# Mutating a minibinder against a Lactococcus Rrf2 family protein

The target is an Rrf2 family protein from Lactococcus.

Target sequence: MPLSSRFTIALHILSLLGTKDKEKMTSQLMAASIGVNPVVVRKVLGHLKTADIITVKRGQGGASIAKTPENITYFDVYRAVEVVPKAGLFNFHNNPNPACVVGKNIHAILDDDLAHAQETFESFLKTKTIAQLLDKTNQYIQD

Starting binder sequence: SESEREVRELRRMLRDFFKKNKGKKVSDADILFFLPKIMDVLRSAESASEYIEVLKLFSQFESFVKKANS

Modelled complex:
Amino acid sequence: MPLSSRFTIALHILSLLGTKDKEKMTSQLMAASIGVNPVVVRKVLGHLKTADIITVKRGQGGASIAKTPENITYFDVYRAVEVVPKAGLFNFHNNPNPACVVGKNIHAILDDDLAHAQETFESFLKTKTIAQLLDKTNQYIQD
Amino acid sequence: SESEREVRELRRMLRDFFKKNKGKKVSDADILFFLPKIMDVLRSAESASEYIEVLKLFSQFESFVKKANS
């Protein structure tokens, strides 16, 4: 099962919405294209709408990308569809073993590595935009 | 446990990726597949040993990408 399947599904949805043939993109049609249950597609659409990445109108395939695609990063999409705790990505330090010297000090041992991993991840996703996704998708379809 | 299985699976996938891609450039598609996966497995870790193992895997992936794309 691919990790961050909600993120991958979200990118696929935005790719579909950004093509010229986006008419009648129901959750059933998107689910067929992506290969997932329509309930999952509707859940991801809800997250994207809540984050103002898409708008949804009543009627035939009423979802559209709400902002200039150059202003939507992959990080914005990731945050919209993944649950990220307010205290940060990692909270394993809540219950260290106080009877163990390593357990007592694990917070100090790992914090820099965890911060570096988080910064590397966020920085990479912030360098990628939905405009880049759509340019690649449209070039592939036309070629 | 589920977290232990996820760590083992990640380790296996990265080992296979490093073997298959030795001497090749690492694409943005590969980074977009692995980097979020590493972070989600790290987020799901339940013990200090799991965190240490996943951070080691992250460091190996980061080093592999830097070397491959330098």

Every structure and binding effect described here is a computational prediction, not a measurement.

## 1. K37Q and A48D

The mutant carrying K37Q and A48D is predicted to bind better than the starting design. On binder helix 3, A48 rests against target I106, and the longer aspartate also reaches target V102. Binder position 37, on helix 2, only grazes the target's N-terminal end as either lysine or glutamine, while binder R43 gains a contact with target F90. The added packing may explain the gain, though neither mutation is tested alone. Both are kept, making this the current lead.

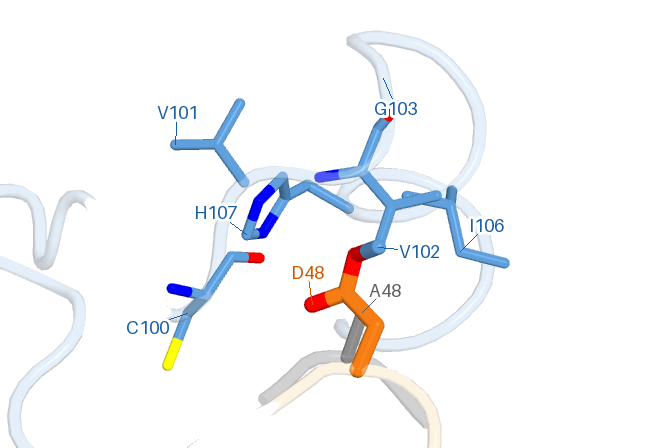
A48D, with the old side chain in gray, the new one in orange and target residues, including V102 and I106, in blue. Each close-up shows one of several predicted models, with close polar atoms joined by dashes; only those that persist from model to model count as bonds in the text.

## 2. L35I and E46T

With L35I and E46T, predicted affinity decreases sharply. In the current lead, L35 on helix 2 lies against target F121 and F124, while loop residue E46 has no stable partner. The model cannot place the mutant with confidence, so there are no new contacts to compare. Isoleucine branches closer to the backbone than leucine and may fit those rings poorly. Neither mutation is kept.

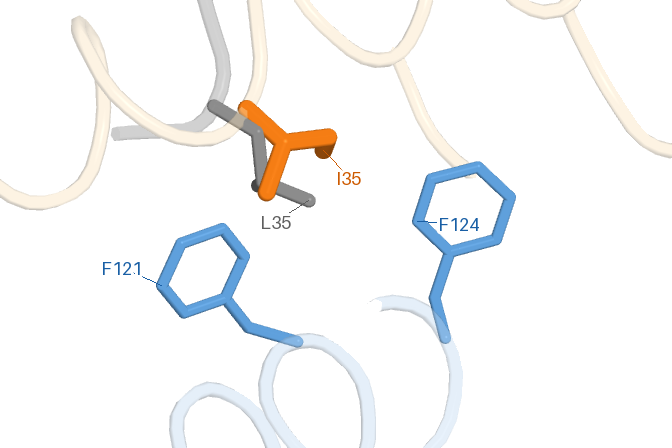
L35I beside target F121 and F124.

## 3. R43E and F58Q

R43E with F58Q is strongly disfavored by the calculation and is dropped. Binder R43, on helix 2, touches target L89 and F90 and hydrogen bonds to the L89 backbone. Binder F58, on helix 3, covers target A117 and T120. No reliable complex emerges for the mutant. Glutamate reverses the charge and cannot donate arginine's hydrogen bond, while glutamine removes an aromatic surface, so either could contribute.

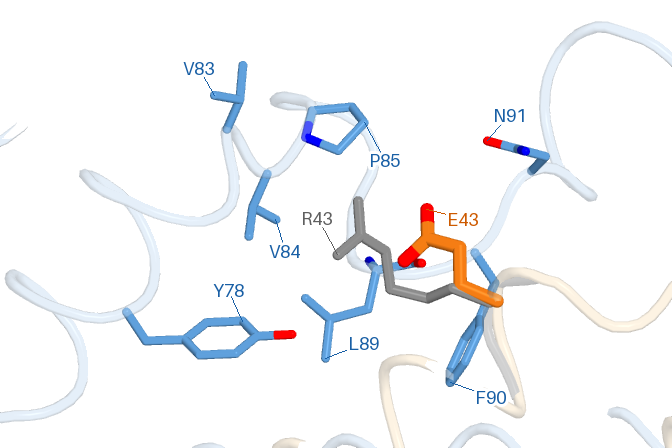
R43E laid onto the earlier design's pose, near target Y78, L89 and F90.

## 4. E6W and P36L

E6W and P36L together are expected to help. On binder helix 1, E6 has no lasting contact, whereas tryptophan reaches target P2. On helix 2, leucine keeps the proline's contacts with target F7 and F121 but gives up Y78. Nearby, binder D40 trades a hydrogen bond to target Y78 for one to S4 and no longer sits near the like charge of target E82.

Leucine suits both a helix and aromatic neighbors, so replacing proline may settle this segment, although the tryptophan could matter too. Both mutations enter the current lead.

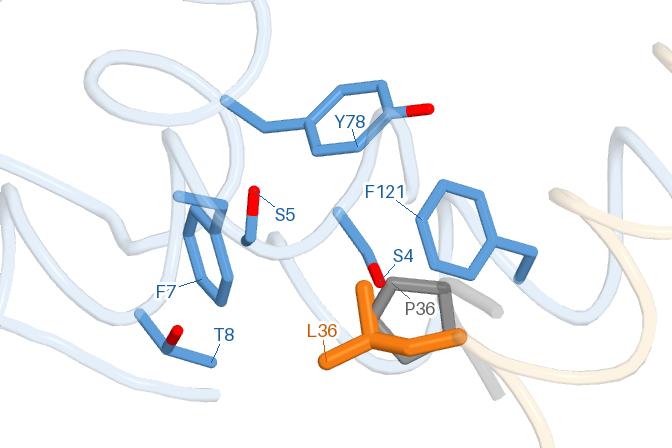
P36L among target S4, F7, Y78 and F121.

## 5. L35V and S44H

The L35V and S44H mutant is predicted to bind worse and is set aside. Valine still touches target F121 but loses F124, as does binder D28. Binder position 44, also on helix 2, only brushes the target with either side chain. As with isoleucine, a β-branched residue at 35 seems a poor substitute for leucine, though both tests include a second mutation.

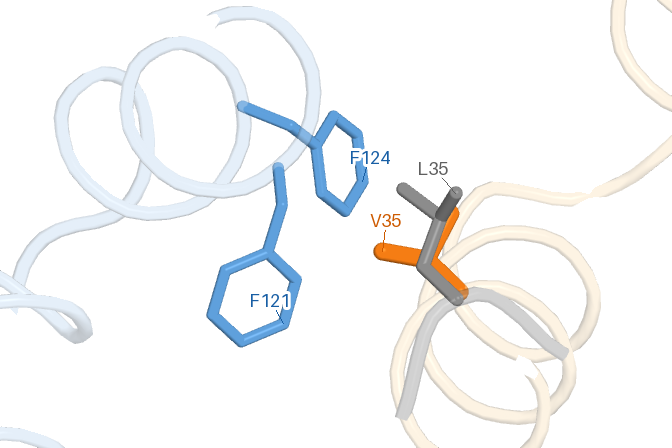
L35V next to target F121 and F124.

## 6. R43F and F58W

Predicted affinity decreases with R43F and F58W, so the current lead stands. Phenylalanine at binder 43 meets target L3 and F90 but cannot make the hydrogen bond that arginine now forms with target Y78. Tryptophan at binder 58 keeps target A117 and T120 yet loses H116, which also loses its packing with binder E62. The extra aromatic surface apparently does not repay these losses.

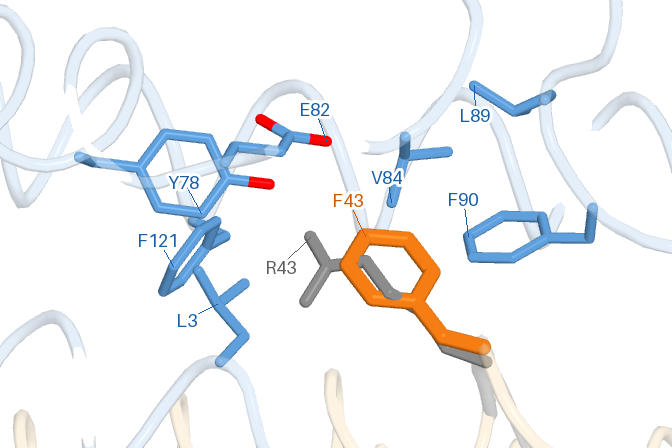
R43F with target L3, Y78, E82 and F90.

## 7. D40M and L55F

D40M and L55F are expected to hurt badly, and neither is retained. On binder helix 2, D40 hydrogen bonds to both the backbone and side chain of target S4. Methionine lies against target P2, L3 and S5 but makes neither bond. On binder helix 3, L55 touches target D113 and L114, while phenylalanine keeps only D113. Losing a polar anchor and a hydrophobic contact at once could account for the drop.

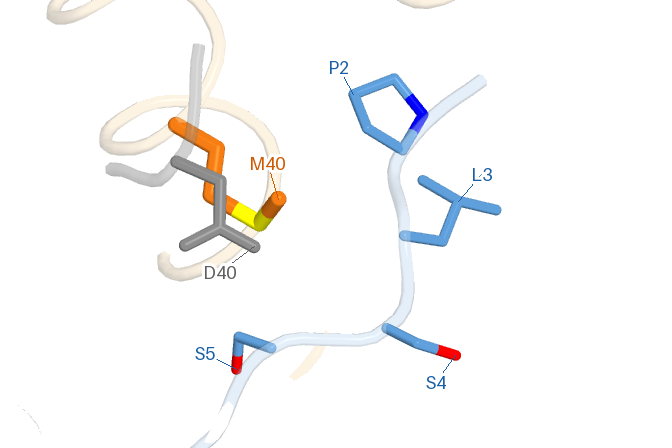
D40M beside target P2, L3, S4 and S5.

## 8. L42S and A45S

Introducing L42S and A45S makes the design far less likely to bind, by the model. L42 on binder helix 2 bridges target F90 and L114. Serine keeps F90 and hydrogen bonds to the target L89 backbone, but no longer reaches L114. Binder loop position 45 skims the target before and after. The new bond seems a poor exchange for leucine's nonpolar bulk, and the pair is discarded.

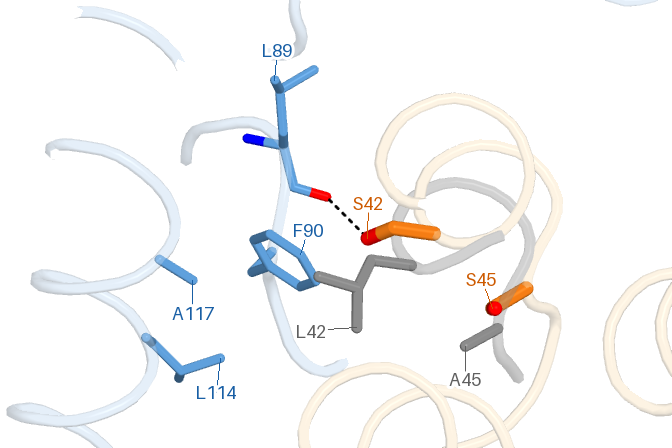
L42S and A45S, with target L89, F90, L114 and A117.

## 9. L55V and E62D

L55V and E62D leave predicted affinity about the same. Valine at binder 55 preserves the contacts with target D113 and L114. Farther along helix 3, E62 hydrogen bonds to target H116, which the shorter aspartate only grazes. This suggests that the bond contributes little and that position 55 accepts a smaller aliphatic side chain. The current lead is unchanged.

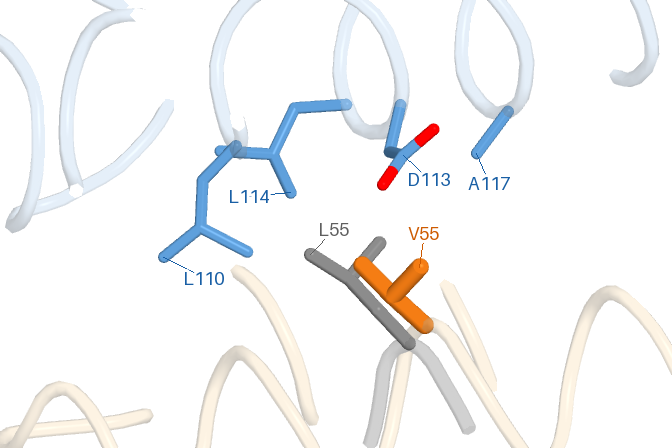
L55V near target L110, D113, L114 and A117.

## 10. L32K and L36R

The calculation heavily disfavors L32K with L36R, and both are dropped. On binder helix 2, L32 nestles against target F7, Y74 and F124, and L36 against target F7 and F121. The mutant has no dependable modelled position on the target. A likely reason is the cost of stripping water from two charged side chains to bury them in an aromatic patch.

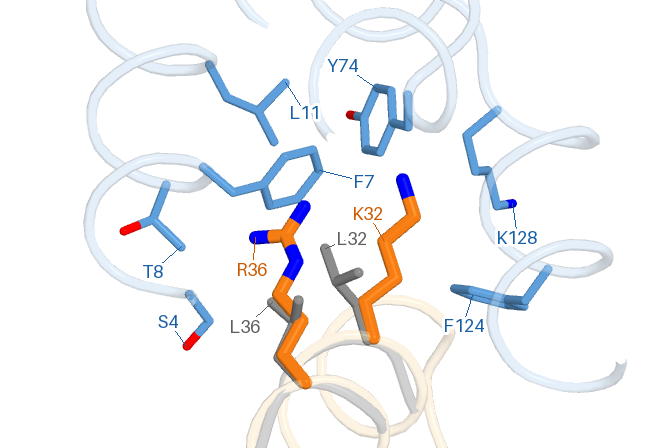
L32K and L36R laid onto the earlier design's pose, near target F7, Y74 and F124.

## 11. L32M and I52A

With L32M and I52A, the design is predicted to bind about as well as the current lead, which stays. Methionine at binder 32 keeps target Y74 and F124 and exchanges F7 for L11 and L125. On binder helix 3, alanine at 52 gives up most of isoleucine's contact with target L110. Either both changes are mild, or a gain at one offsets a loss at the other.

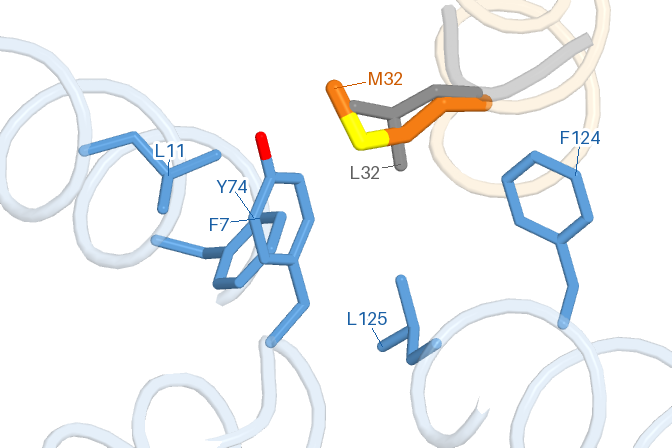
L32M among target F7, L11, Y74, F124 and L125.

## 12. D28I and F58M

Predicted affinity falls steeply with D28I and F58M, so neither carries forward. D28 on binder helix 2 touches target F124 and forms a salt bridge with target K128, which isoleucine cannot do. Methionine replaces the binder ring that covers target H116, A117 and T120. The lost charge pair is a plausible cause, but the mutant's placement is too uncertain to show what happens at either site.

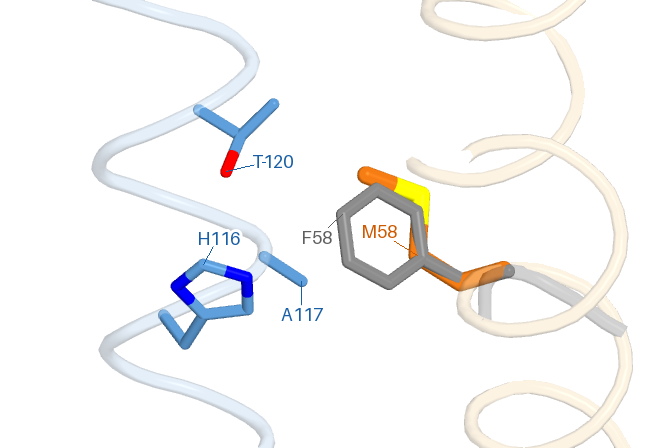
F58M laid onto the earlier design's pose, beside target H116, A117 and T120.

## 13. M39A and L42V

The M39A and L42V mutant is predicted to bind much worse and is not kept. In the middle of binder helix 2, M39 reaches target F90, Q118 and F121, and a turn later L42 meets target F90 and L114. The model finds no convincing arrangement for the mutant. Shortening both side chains probably leaves the hydrophobic center of the interface underfilled.

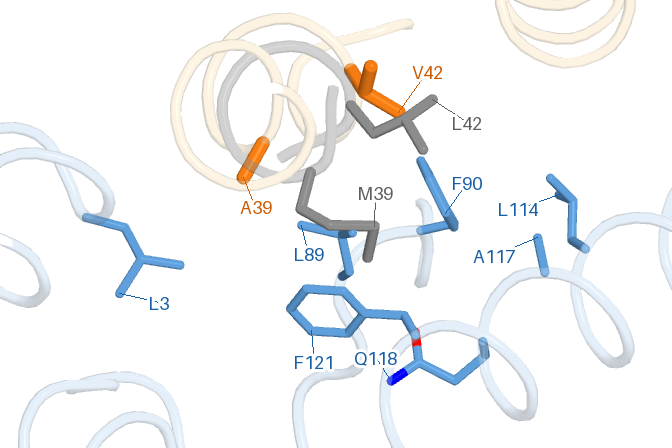
M39A and L42V with target F90, L114, Q118 and F121.

## 14. D28M and L42F

D28M paired with L42F is expected to hurt substantially, leaving the current lead in place. Methionine at binder 28 still touches target F124 and K128, but the salt bridge is gone. Phenylalanine at binder 42 keeps target F90 and L114, while binder M39 loses target Q118 and binder F58 loses target H116. The missing charge, crowding by the larger ring, or both may be responsible.

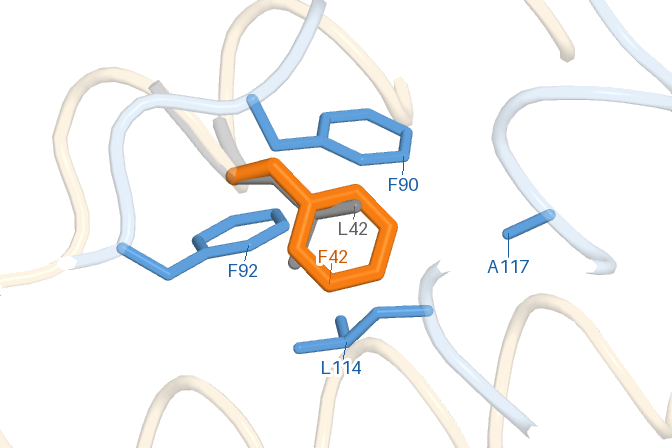
L42F beside target F90, F92, L114 and A117.

## 15. D40Y and F58L

By the model, D40Y and F58L make binding less likely, and the pair is dropped. Tyrosine at binder 40 rests on target P2 and forfeits the hydrogen bonds to target S4. Leucine at binder 58 keeps target A117 but loses H116 and T120. As with D40M, bulk seems unable to replace aspartate's polar contacts, although the reduced coverage at 58 may share the blame.

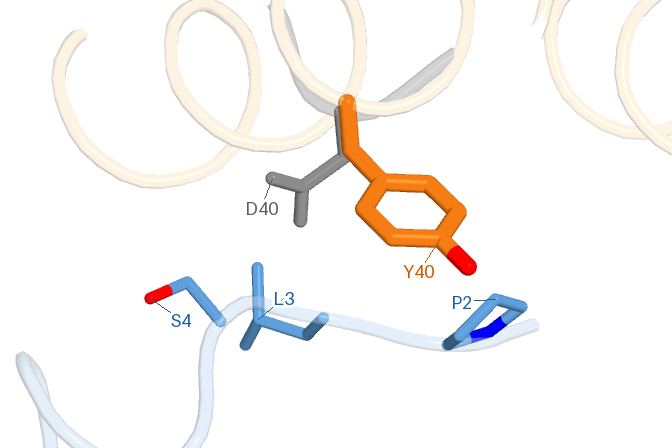
D40Y next to target P2, L3 and S4.

## 16. R43Y and F58S

The calculation is roughly neutral on R43Y with F58S. Tyrosine at binder 43 lies against target L3, L89 and F90 and hydrogen bonds to Y78 and Q118, using a hydroxyl that phenylalanine lacks. Serine at binder 58 retains only a faint contact with target A117. Gains at 43 may balance losses at 58, or the ring at 58 may matter less than its contacts suggest. The current lead stays.

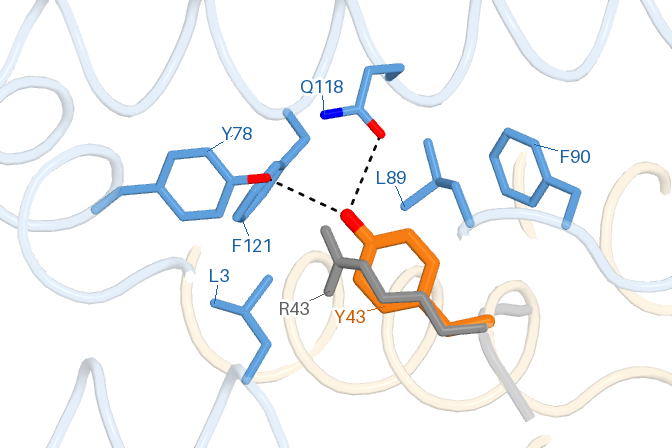
R43Y among target L3, Y78, L89, F90 and Q118.

## 17. Q37K and Y51K

Q37K and Y51K have little effect on predicted affinity and are not adopted. Binder position 37 has no stable contact as glutamine or as the restored lysine. On binder helix 3, Y51 touches target F90 and F92 and hydrogen bonds to the backbone of target N91 and F92. Lysine trades all of this for a contact with target L110. The contacts do not explain why this costs so little.

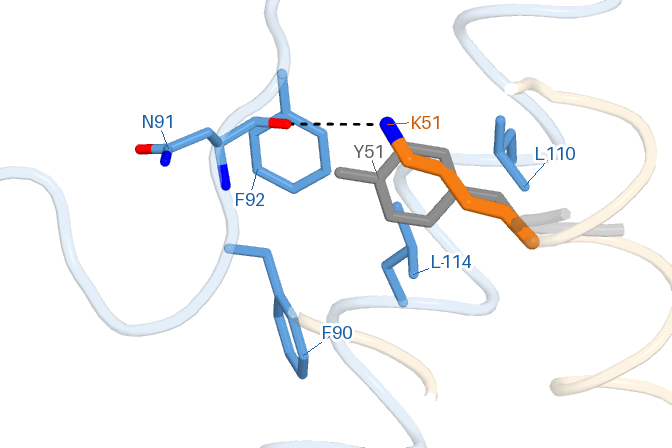
Y51K near target F90, N91, F92 and L110.

## 18. R15D and V41N

Predicted affinity increases with R15D and V41N, and both join the current lead. Neither binder position, 15 on helix 1 or 41 on helix 2, holds a contact with the target before or after. Elsewhere, binder R43 gains a salt bridge with target E82, and binder D40 loses its packing against target L3. A small shift in the binder's helices might favor that charge pair, but direct contacts offer no explanation.

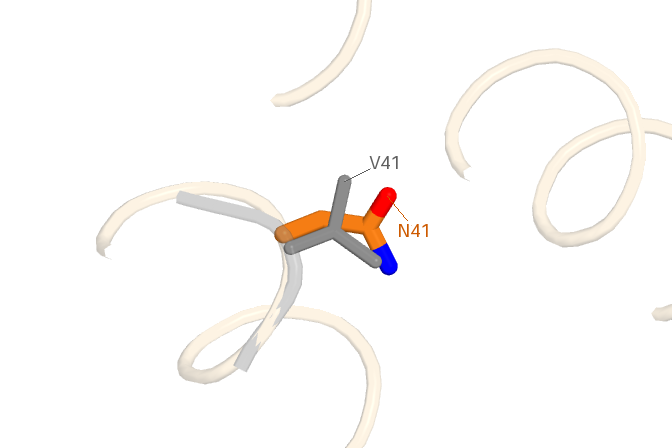
V41N, with no target residue close enough to be drawn.

## 19. L42I and F58W

L42I with F58W is predicted to bind far worse and is discarded. Isoleucine at binder 42 keeps target F90 and L114, while tryptophan at 58 again loses target H116. Binder R43 loses its hydrogen bond to target Y78 and its contact with F90, and comes near the like charge of target R6. The setback is larger than in the other F58W mutant, hinting that shape matters at 42, though the backgrounds and partner mutations differ.

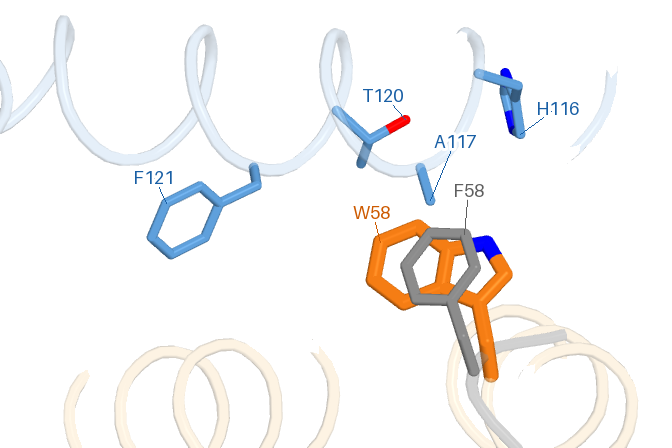
F58W beside target H116, A117, T120 and F121.

## The final design

The best design overall is mutant 18, which carries E6W, R15D, P36L, K37Q, V41N and A48D. It is predicted to bind far better than the starting design, and its interface is modelled with confidence.

Final binder sequence: SESERWVRELRRMLDDFFKKNKGKKVSDADILFFLLQIMDNLRSAESDSEYIEVLKLFSQFESFVKKANS

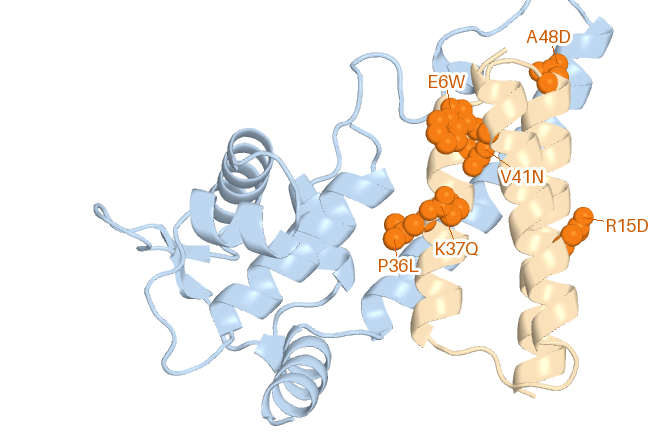
The final complex, with the target in pale blue, the binder in pale orange and the side chains that differ from the start as orange spheres.

## What this target wants from a binder

The predictions favor a hydrophobic stripe along binder helix 2, with I31, L32, L35, L36, M39 and L42 covering target F7, Y74, F90, L114, F121 and F124. Because the mutations all come in pairs, preferences at single positions are inferences. Leucine looks best at 35 and 42, where every mutant with a replacement loses ground. Leucine also appears suitable at 36, as do leucine or methionine at 32 and a long nonpolar side chain at 39.

Around that stripe, the calculation favors polar anchors: binder D28 opposite target K128, binder D40 at target S4, and a hydrogen bond donor at binder 43 for target Y78. Arginine there can also pair with target E82, and tyrosine appears workable.

Binder helix 3 seems more forgiving. Mutants with lysine at 51 or smaller side chains at 52, 55 and 62 hold their ground. Phenylalanine remains the safest choice at 58, although serine is tolerated alongside R43Y.

The predictions argue against charges at binder 32 and 36, β-branched residues at 35 and 42, shrinking 39 and 42 together, and trading the aspartates at 28 or 40 for hydrophobic bulk. Glutamate at 43, phenylalanine at 42, 43 or 55, and tryptophan at 58 also appear only in disfavored mutants.